The starting design was a small three-helix binder of 77 residues, set against a JAB domain-containing protein from the bacterial phylum Chloroflexota. The target sequence shown may be only one domain of that protein. The binder's second and third helices lay on the target, and the short tail after the third helix also reached it.

Target sequence: MPILMLRRRQELGGSGRPVRSAFHGTPRGCESRSEQLERNELHMEVSLSRHPIPYQLPLGSDGYERIVADGTIASKQLLVFLSHDVYDFIRAQSREYAPQEIGGVLLGQYCIDNDTKFVIVPTAVACDLGSATPVSIQFPPEFWQQVEEVHTSEFPGLLRIGPYHSHPGYGVNPSGTDHATILGAFSKPHHISLIYDPHADQIGYTCWDDGALKPPSGCFVYEHREPEDLVKQLMDARPD

Starting binder sequence: SEEEDKKIYEELKKELEELANKLIKIAKENKDISQEEKNKLAKELKKKYQELRKKVPEEHKDEFQVVYLVSLVELVQ

Predicted starting complex, target first:
């Protein structure tokens, strides 16, 4: 199982290209609003509602080499612990394609330690746009198929935690279109929407509170000593 | 009563804050402290939090959790 589905060239000594587009089909602008809404509803039907599983909060736990806060952490909110590899990848991808928006889907586990709910996000599936579009992310059907294939083959037992995307130069607050996409596909208690602004070098996520998204919060970024073991633990922690 | 519950909560909050501040001081004054050592302090704070939380009136449990989390972040950062 890979430590990170996404790689940066200088960190891994690899080929130098993290993701290349393989998507076929209709340009994104050809899909009707009605077709997009129906597609989003289909993805929600396969997205299972989950309870948090008991798991140790990363803060103060053994096995983590570093955990740092990025931004202001909103207390009383679903906490987010993002792998440094995913964090670095999102930042690099966003900077490479600015001013065009990039995005993808976060995979992780929904956890509780005593009364503290959180998600740990060790990996993500990047949407390889090939020729990026300059406005809000609308994920094509081929990408959703790719997410399902990666999720079931490489990360069984993890959950879809939510989308990420970039806002080059306009902050980390969700747009009205972002709200509609989130409502259509990612409306469960463990779902977040993560936004990175490469201009401000600022990250933020929003989550649900009684039918509405909360103001953006900063997140924790972790480095684990044995990241493949952590991923296996997270996959195995949920009985089904 | 509501007034009685608030007095109970303030005593429990003070007890948690006193331990948290002591542990944070230990961590901050040792510039060479390892993450493993900070984790040992964090486990001590967590044990106290778990003990005290059982006594916290329901209407104050959310605030008590915030006090714990803020202290924990400061301790391990």

Helix 2 supplied mostly polar and charged contacts. The binder's K43 and K46 formed salt bridges with the target's D62 and D113, and R53 formed one with the target's D115. N39 packed against the target's G60 and hydrogen-bonded to the backbone of S61, while Y49 and Q50 hydrogen-bonded to D115 and N114. Helix 3 mixed the two kinds of chemistry. Its D62 and Q65 made polar contacts, while V66, L69, L72, V73 and V76 packed along a largely greasy strip that included the target's L59 and F220. All structures and outcomes here were computed from models of the interface; none was measured in the laboratory.

The opening candidate carried one substitution, Q77A, in the tail. Q77 had hydrogen-bonded to the backbone of the target's I67. Binding after Q77A was predicted to be about the same, so the best design so far did not change. A77 made only slight contact with I67. Alanine cannot form a side-chain hydrogen bond, so that bond probably contributed little.

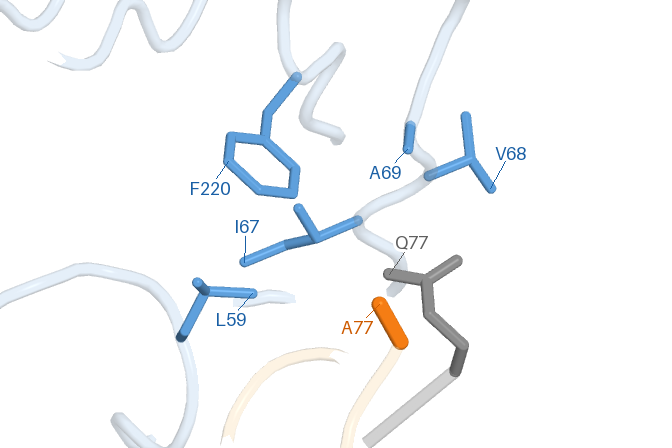
Close-up of Q77A with the target's L59, I67, V68, A69 and F220; the old side chain is gray, the new one orange and the target's residues blue. Each close-up shows one of several predicted models, with close polar atoms joined by dashes; a bond that most other predictions lack is treated as absent in the text.

The next candidate was D62Y, on helix 3. The binder's D62 had packed on the target's K76 and formed a salt bridge with it. The predicted grip of the D62Y variant on the target loosened greatly, and the starting design was kept. The model found no trustworthy placement for the variant, so its new contacts cannot be read. A likely reason is that tyrosine lacks the negative charge that had paired with the lysine.

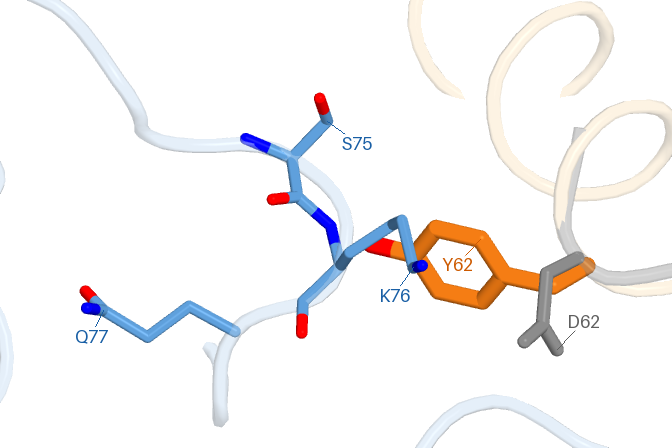
Close-up of D62Y, laid onto the earlier design's pose, with the target's S75, K76 and Q77.

A candidate with four substitutions followed: A42Y + Q65T + L72I + Q77M. A42 had made slight contact with the target's G60, Q65 had bonded to D115 and T116, L72 had packed on L59, and Q77 had bonded to the backbone of I67. It was this combined variant whose binding was assessed, and it was predicted to be far weaker than that of the best design so far, which stayed in place. Again no reliable pose emerged. A large tyrosine in place of a small alanine may have crowded the helix against the target, but the four effects cannot be separated.

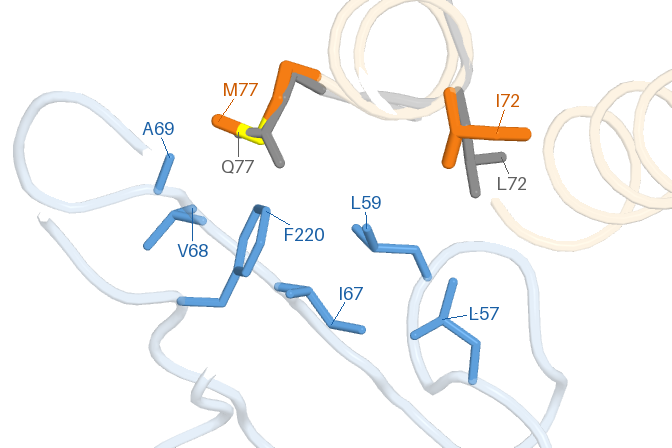
Close-up of Q77M and L72I, laid onto the earlier design's pose, with the target's L57, L59, I67, V68, A69 and F220.

D62R + V76A came next, both on helix 3. D62 still held its salt bridge with the target's K76, and V76 packed on the target's L59. For this pair the predicted binding verdict was strongly unfavorable, and the best design so far was unchanged. The model could not place the variant with confidence. Arginine would set a positive charge near a lysine, which plausibly repels, although the smaller alanine at 76 could also have contributed.

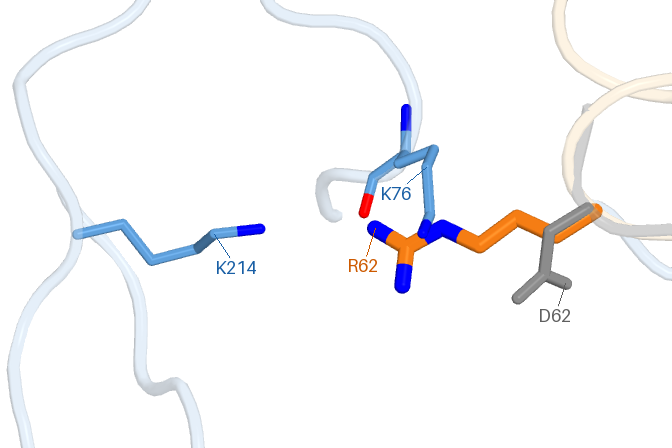
Close-up of D62R, laid onto the earlier design's pose, with the target's K76 and K214.

The same position was then changed to glutamate, D62E, starting from the same salt bridge with the target's K76. For D62E, the predicted direction of binding was upward, a plain gain, and the variant became the best design so far. Curiously, E62 made only slight contact with K76. Elsewhere, Y49 now packed on the target's D115 and L69 on its L79, while Q65 lost its bond to the backbone of D115. Glutamate keeps the negative charge, which may be why it was tolerated, but the contacts do not clearly explain the gain.

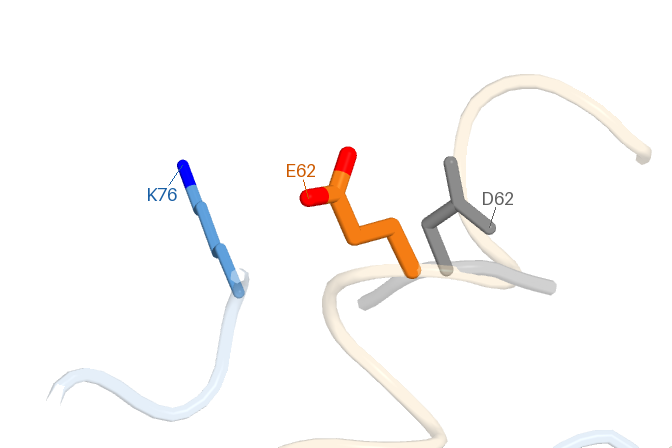
Close-up of D62E with the target's K76.

Working from that design, the next candidate combined A42M + K43S + E62D + V73L. A42 and E62 had only slight contacts, with the target's G60 and K76. K43 had a salt bridge with the target's D62, and V73 packed on F220. Predicted affinity for the target worsened greatly, and the substitutions were dropped. The pose shifted: M42 packed on G60, the binder's D62 packed on S75, and L73 spread over L59, I67, A69 and F220, but S43 held nothing steadily and N39 lost all its contacts. Serine has no charge to pair with the target's D62, which may be part of the cost.

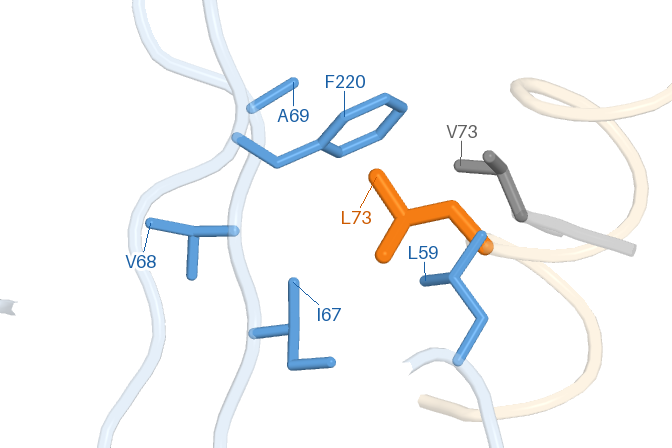
Close-up of V73L with the target's L59, I67, V68, A69 and F220.

A single substitution on helix 2, Q35K, was tried next. Q35 had no steady contact with the target. Binding after Q35K was predicted to be much weaker, so the best design so far remained the one with E62. The variant had no dependable pose, and since the old residue touched little, the contacts do not explain the size of the drop.

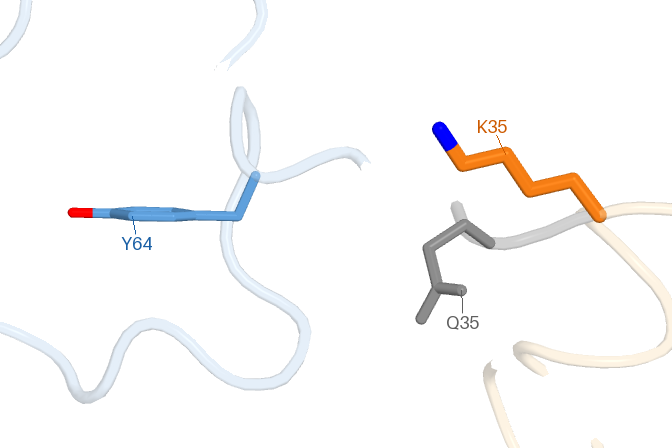
Close-up of Q35K with the target's Y64.

The following candidate joined N39Y + R53A + E62I + Q77E. N39 had packed on the target's G60 and hydrogen-bonded to S61 and D62, R53 had packed on D115, E62 had lightly touched K76, and Q77 had bonded to the backbone of I67. The predicted grip of this variant loosened greatly, and none of its changes was kept. No convincing pose was found. Alanine and isoleucine removed charges that sat near oppositely charged target residues, a plausible weakness, though no single change can be blamed.

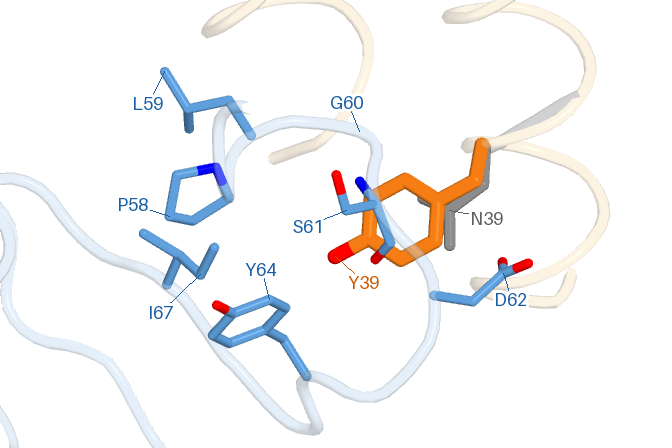
Close-up of N39Y, laid onto the earlier design's pose, with the target's P58, L59, G60, S61, D62, Y64 and I67.

Next came Q35K + E37K + Q65R + V73I. Q35 and E37 had no steady contacts, Q65 packed on the target's D115 and bonded to T116, and V73 packed on F220. Binding of this variant was predicted to be far weaker than that of the best design so far, which was retained. The pose was again unreliable. Q35K alone had already fared badly in this same design, so it may account for much of the loss, and the other three changes cannot be judged from this result.

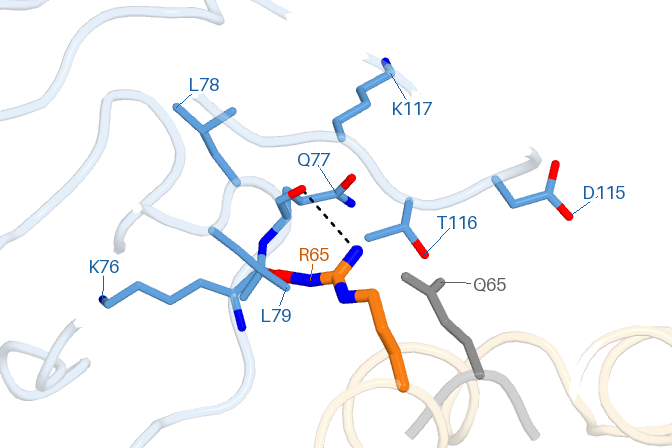
Close-up of Q65R with the target's K76, Q77, L78, L79, D115, T116 and K117.

K46R + V70N placed one change on each of the two binding helices. K46 had a salt bridge with the target's D113, and V70 had no steady contact. The predicted binding verdict was favorable, a plain improvement, and both substitutions were carried forward. R46 kept the salt bridge, while N70 packed on the target's I73 and hydrogen-bonded to its backbone. Asparagine has a polar side chain that valine lacks, so the new bond is a reasonable source of the gain, but the two changes were not tested apart.

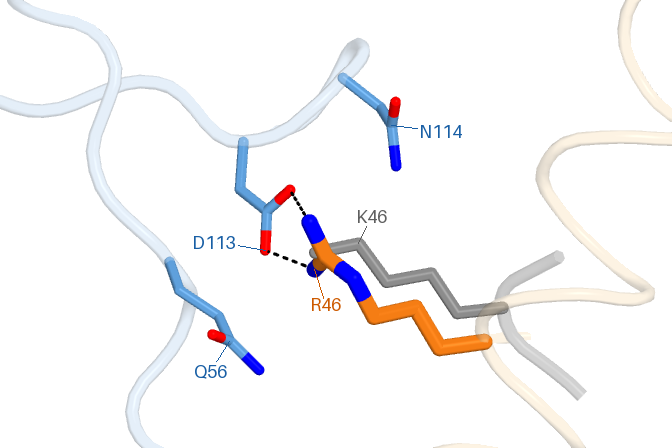
Close-up of K46R with the target's Q56, D113 and N114.

Two leucines on helix 3 were then enlarged, L69F + L72Y. L69 had packed on the target's I73 and T116, and L72 on L59. The predicted direction for binding was downward, a plain loss, and the leucines were kept. F69 reached L59, I73, L79 and F220, and Y72 packed on L59 and I67, yet the pose shifted. N39 and Y49 lost their earlier contacts with G60, S61 and D115, though N39 gained a bond to the backbone of E65. The larger rings probably forced the binder to move.

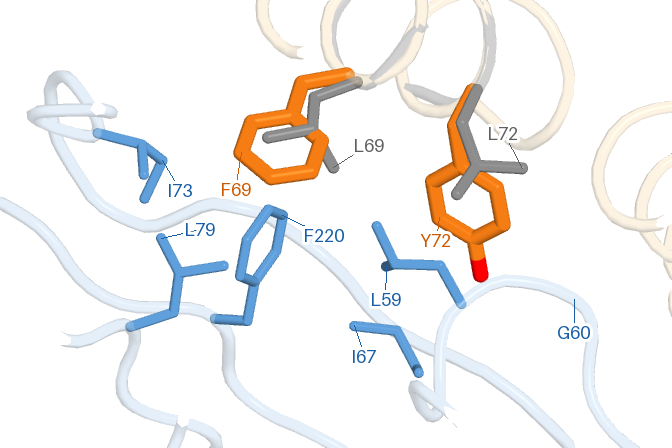
Close-up of L69F and L72Y, with the old binder laid onto the new pose and the target's L59, G60, I67, I73, L79 and F220.

Q50K + V66A came after that. Q50 had packed on the target's N114, and V66 on A74 and S75. Predicted affinity worsened plainly, and the best design so far stood. Both new residues made only slight contact, K50 with N114 and A66 with S75, and E62 lost its bond to the backbone of K76. Alanine is smaller than valine, so it likely filled less of the space beside the target, but the share of each change is unknown.

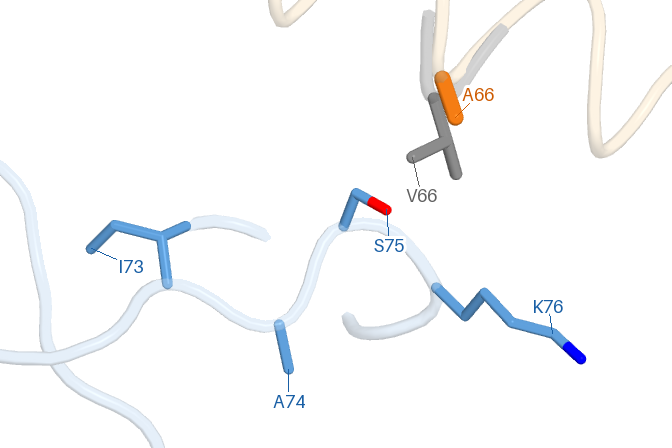
Close-up of V66A with the target's I73, A74, S75 and K76.

The next candidate carried Q50H + R53N + E62W + Q65E. Q50 had packed on the target's N114, R53 had a salt bridge with D115, E62 had bonded to and packed on K76, and Q65 had bonded to D115 and T116. Binding after these four substitutions was predicted to be much weaker, and they were set aside. H50 gained a bond to D113, N53 kept one to D115, W62 packed on M1 and K76, and E65 held only T116. The binder had lost a positive charge near D115 and added a negative one, an exchange that probably hurt.

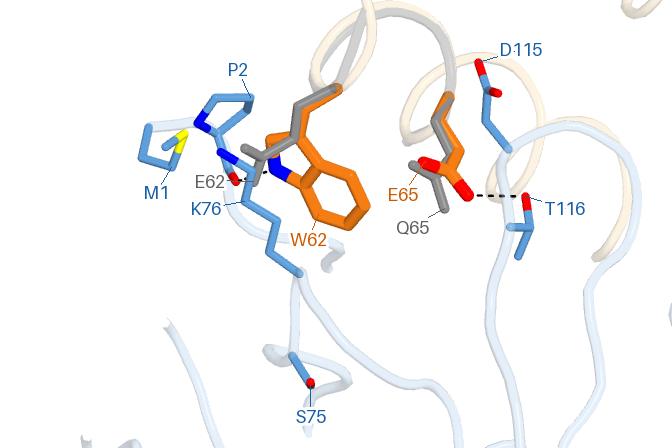
Close-up of Q65E and E62W, with the old binder laid onto the new pose and the target's M1, P2, S75, K76, D115 and T116.

Q65Y + N70I followed, both on helix 3. Q65 had bonded to the target's D115 and T116, and N70 had packed on I73 and bonded to its backbone. The predicted grip of the variant loosened greatly, so both original residues stayed. Y65 packed on T116 but made no hydrogen bond, and I70 had no steady contact. Isoleucine cannot form the side-chain bond that N70 had made, which may explain part of the fall.

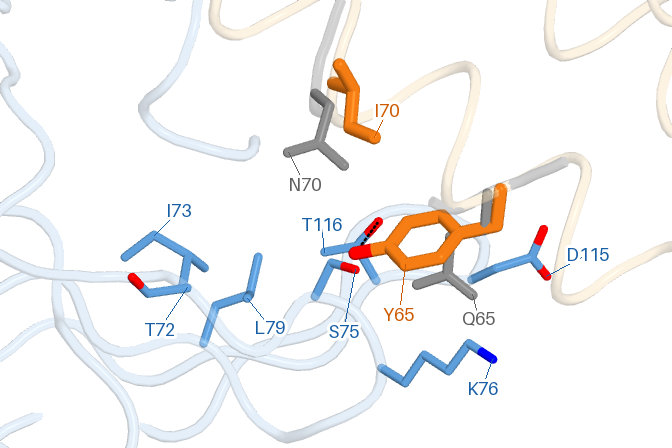
Close-up of Q65Y and N70I with the target's T72, I73, S75, K76, L79, D115 and T116.

Another fourfold candidate was A42G + Q50F + E62N + Q77F. A42 had packed on the target's G60, Q50 on N114, and E62 on K76, while Q77 had bonded to the backbone of I67. Binding of this variant was predicted to be far weaker than that of the best design so far, which was kept. F77 packed widely, on L59, Y64, E65, R66 and I67, but the pose shifted, G42 had no steady contact, N62 barely reached S75 and K76, and Y49 and Q65 lost bonds to D115. The bulky ring in the tail may have pulled the binder out of place.

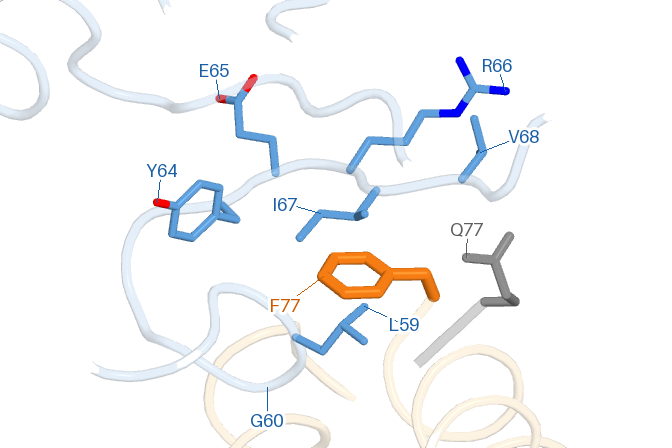
Close-up of Q77F with the target's L59, G60, Y64, E65, R66, I67 and V68.

A42G then returned in different company: A42G + Q65R + L75I + Q77A. A42 had packed on the target's G60, Q65 had bonded to D115 and T116, L75 had no steady contact, and Q77 had bonded to the backbone of I67. The predicted binding verdict was favorable, again a plain improvement, and all four substitutions were carried forward. R65 packed on D115 and kept its bond to T116, and V76 now packed on G60. G42 and I75 held nothing steadily, and A77 made only slight contacts. A positive charge near D115 may have helped, though the contacts alone do not explain the gain.

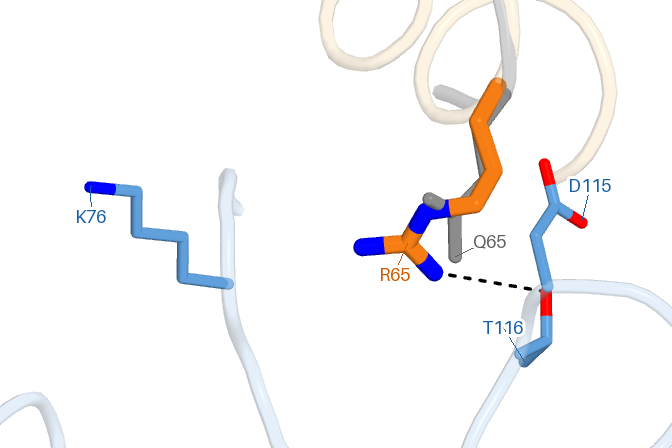
Close-up of Q65R with the target's K76, D115 and T116.

Position 65 was then tested by itself with R65K. R65 had packed on the target's D115 and bonded to T116. For R65K, the predicted direction of binding was neither up nor down, and arginine was retained. K65 packed on D115 and bonded to its backbone, giving up T116. Both side chains are positively charged, which probably explains why they were nearly interchangeable.

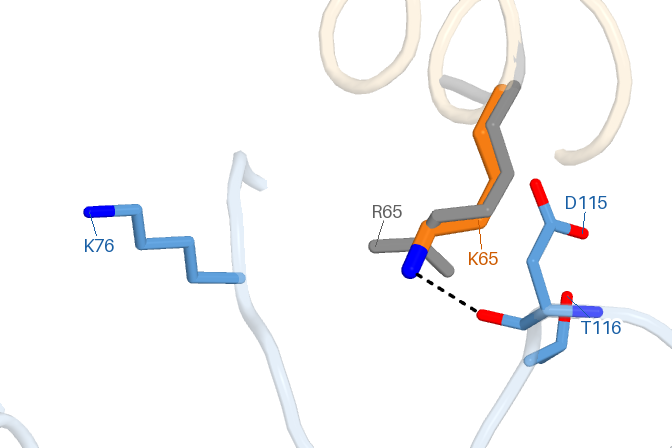
Close-up of R65K with the target's K76, D115 and T116.

The best design overall was therefore the one with R65. It differed from the start by A42G, K46R, D62E, Q65R, V70N, L75I and Q77A, and it was predicted to bind far better than the starting design.

Final binder sequence: SEEEDKKIYEELKKELEELANKLIKIAKENKDISQEEKNKLGKELRKKYQELRKKVPEEHKEEFRVVYLNSLVEIVA

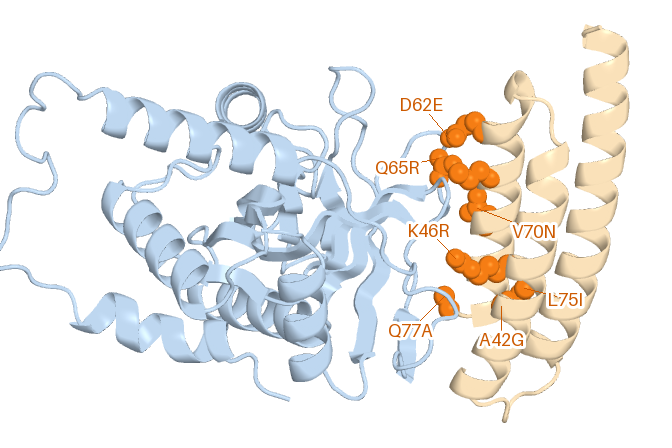
The whole final complex, with the target in pale blue, the binder in pale orange and the side chains that differ from the start shown as orange spheres.

For this target, the predictions favor a binder that matches charges along helix 2 and fits a modest greasy surface with helix 3. Positive side chains suit positions 43, 46 and 53, which face the target's D62, D113 and D115. Lysine and arginine both held the salt bridge at 46, while the candidates that removed the charge at 43 or 53 did poorly, always alongside other changes. N39 and Y49 add polar contacts with S61 and D115; N39 was replaced only within a failed group, and Y49 was never tested.

On helix 3, position 62 favors glutamate near K76. Neutral or positive replacements there all fared badly, though only tyrosine was tried alone. Position 65 accepts arginine or lysine equally well beside D115, and asparagine at 70 appears useful for its bond to the backbone of I73. Medium-sized greasy residues belong at 66, 69, 72, 73 and 76, where they pack near L59, I73, S75, T116 and F220. Enlarging 69 and 72 together moved the binder and weakened the prediction.

Position 42 is best kept small, and the tail residue at 77 can be a plain alanine. Larger residues at either place appeared only in groups that failed, so their individual cost is uncertain. Lysine at 35 is best avoided, even though the contacts do not say why. More contact was not always better: several bulky side chains touched more of the target while the binder lost its earlier bonds.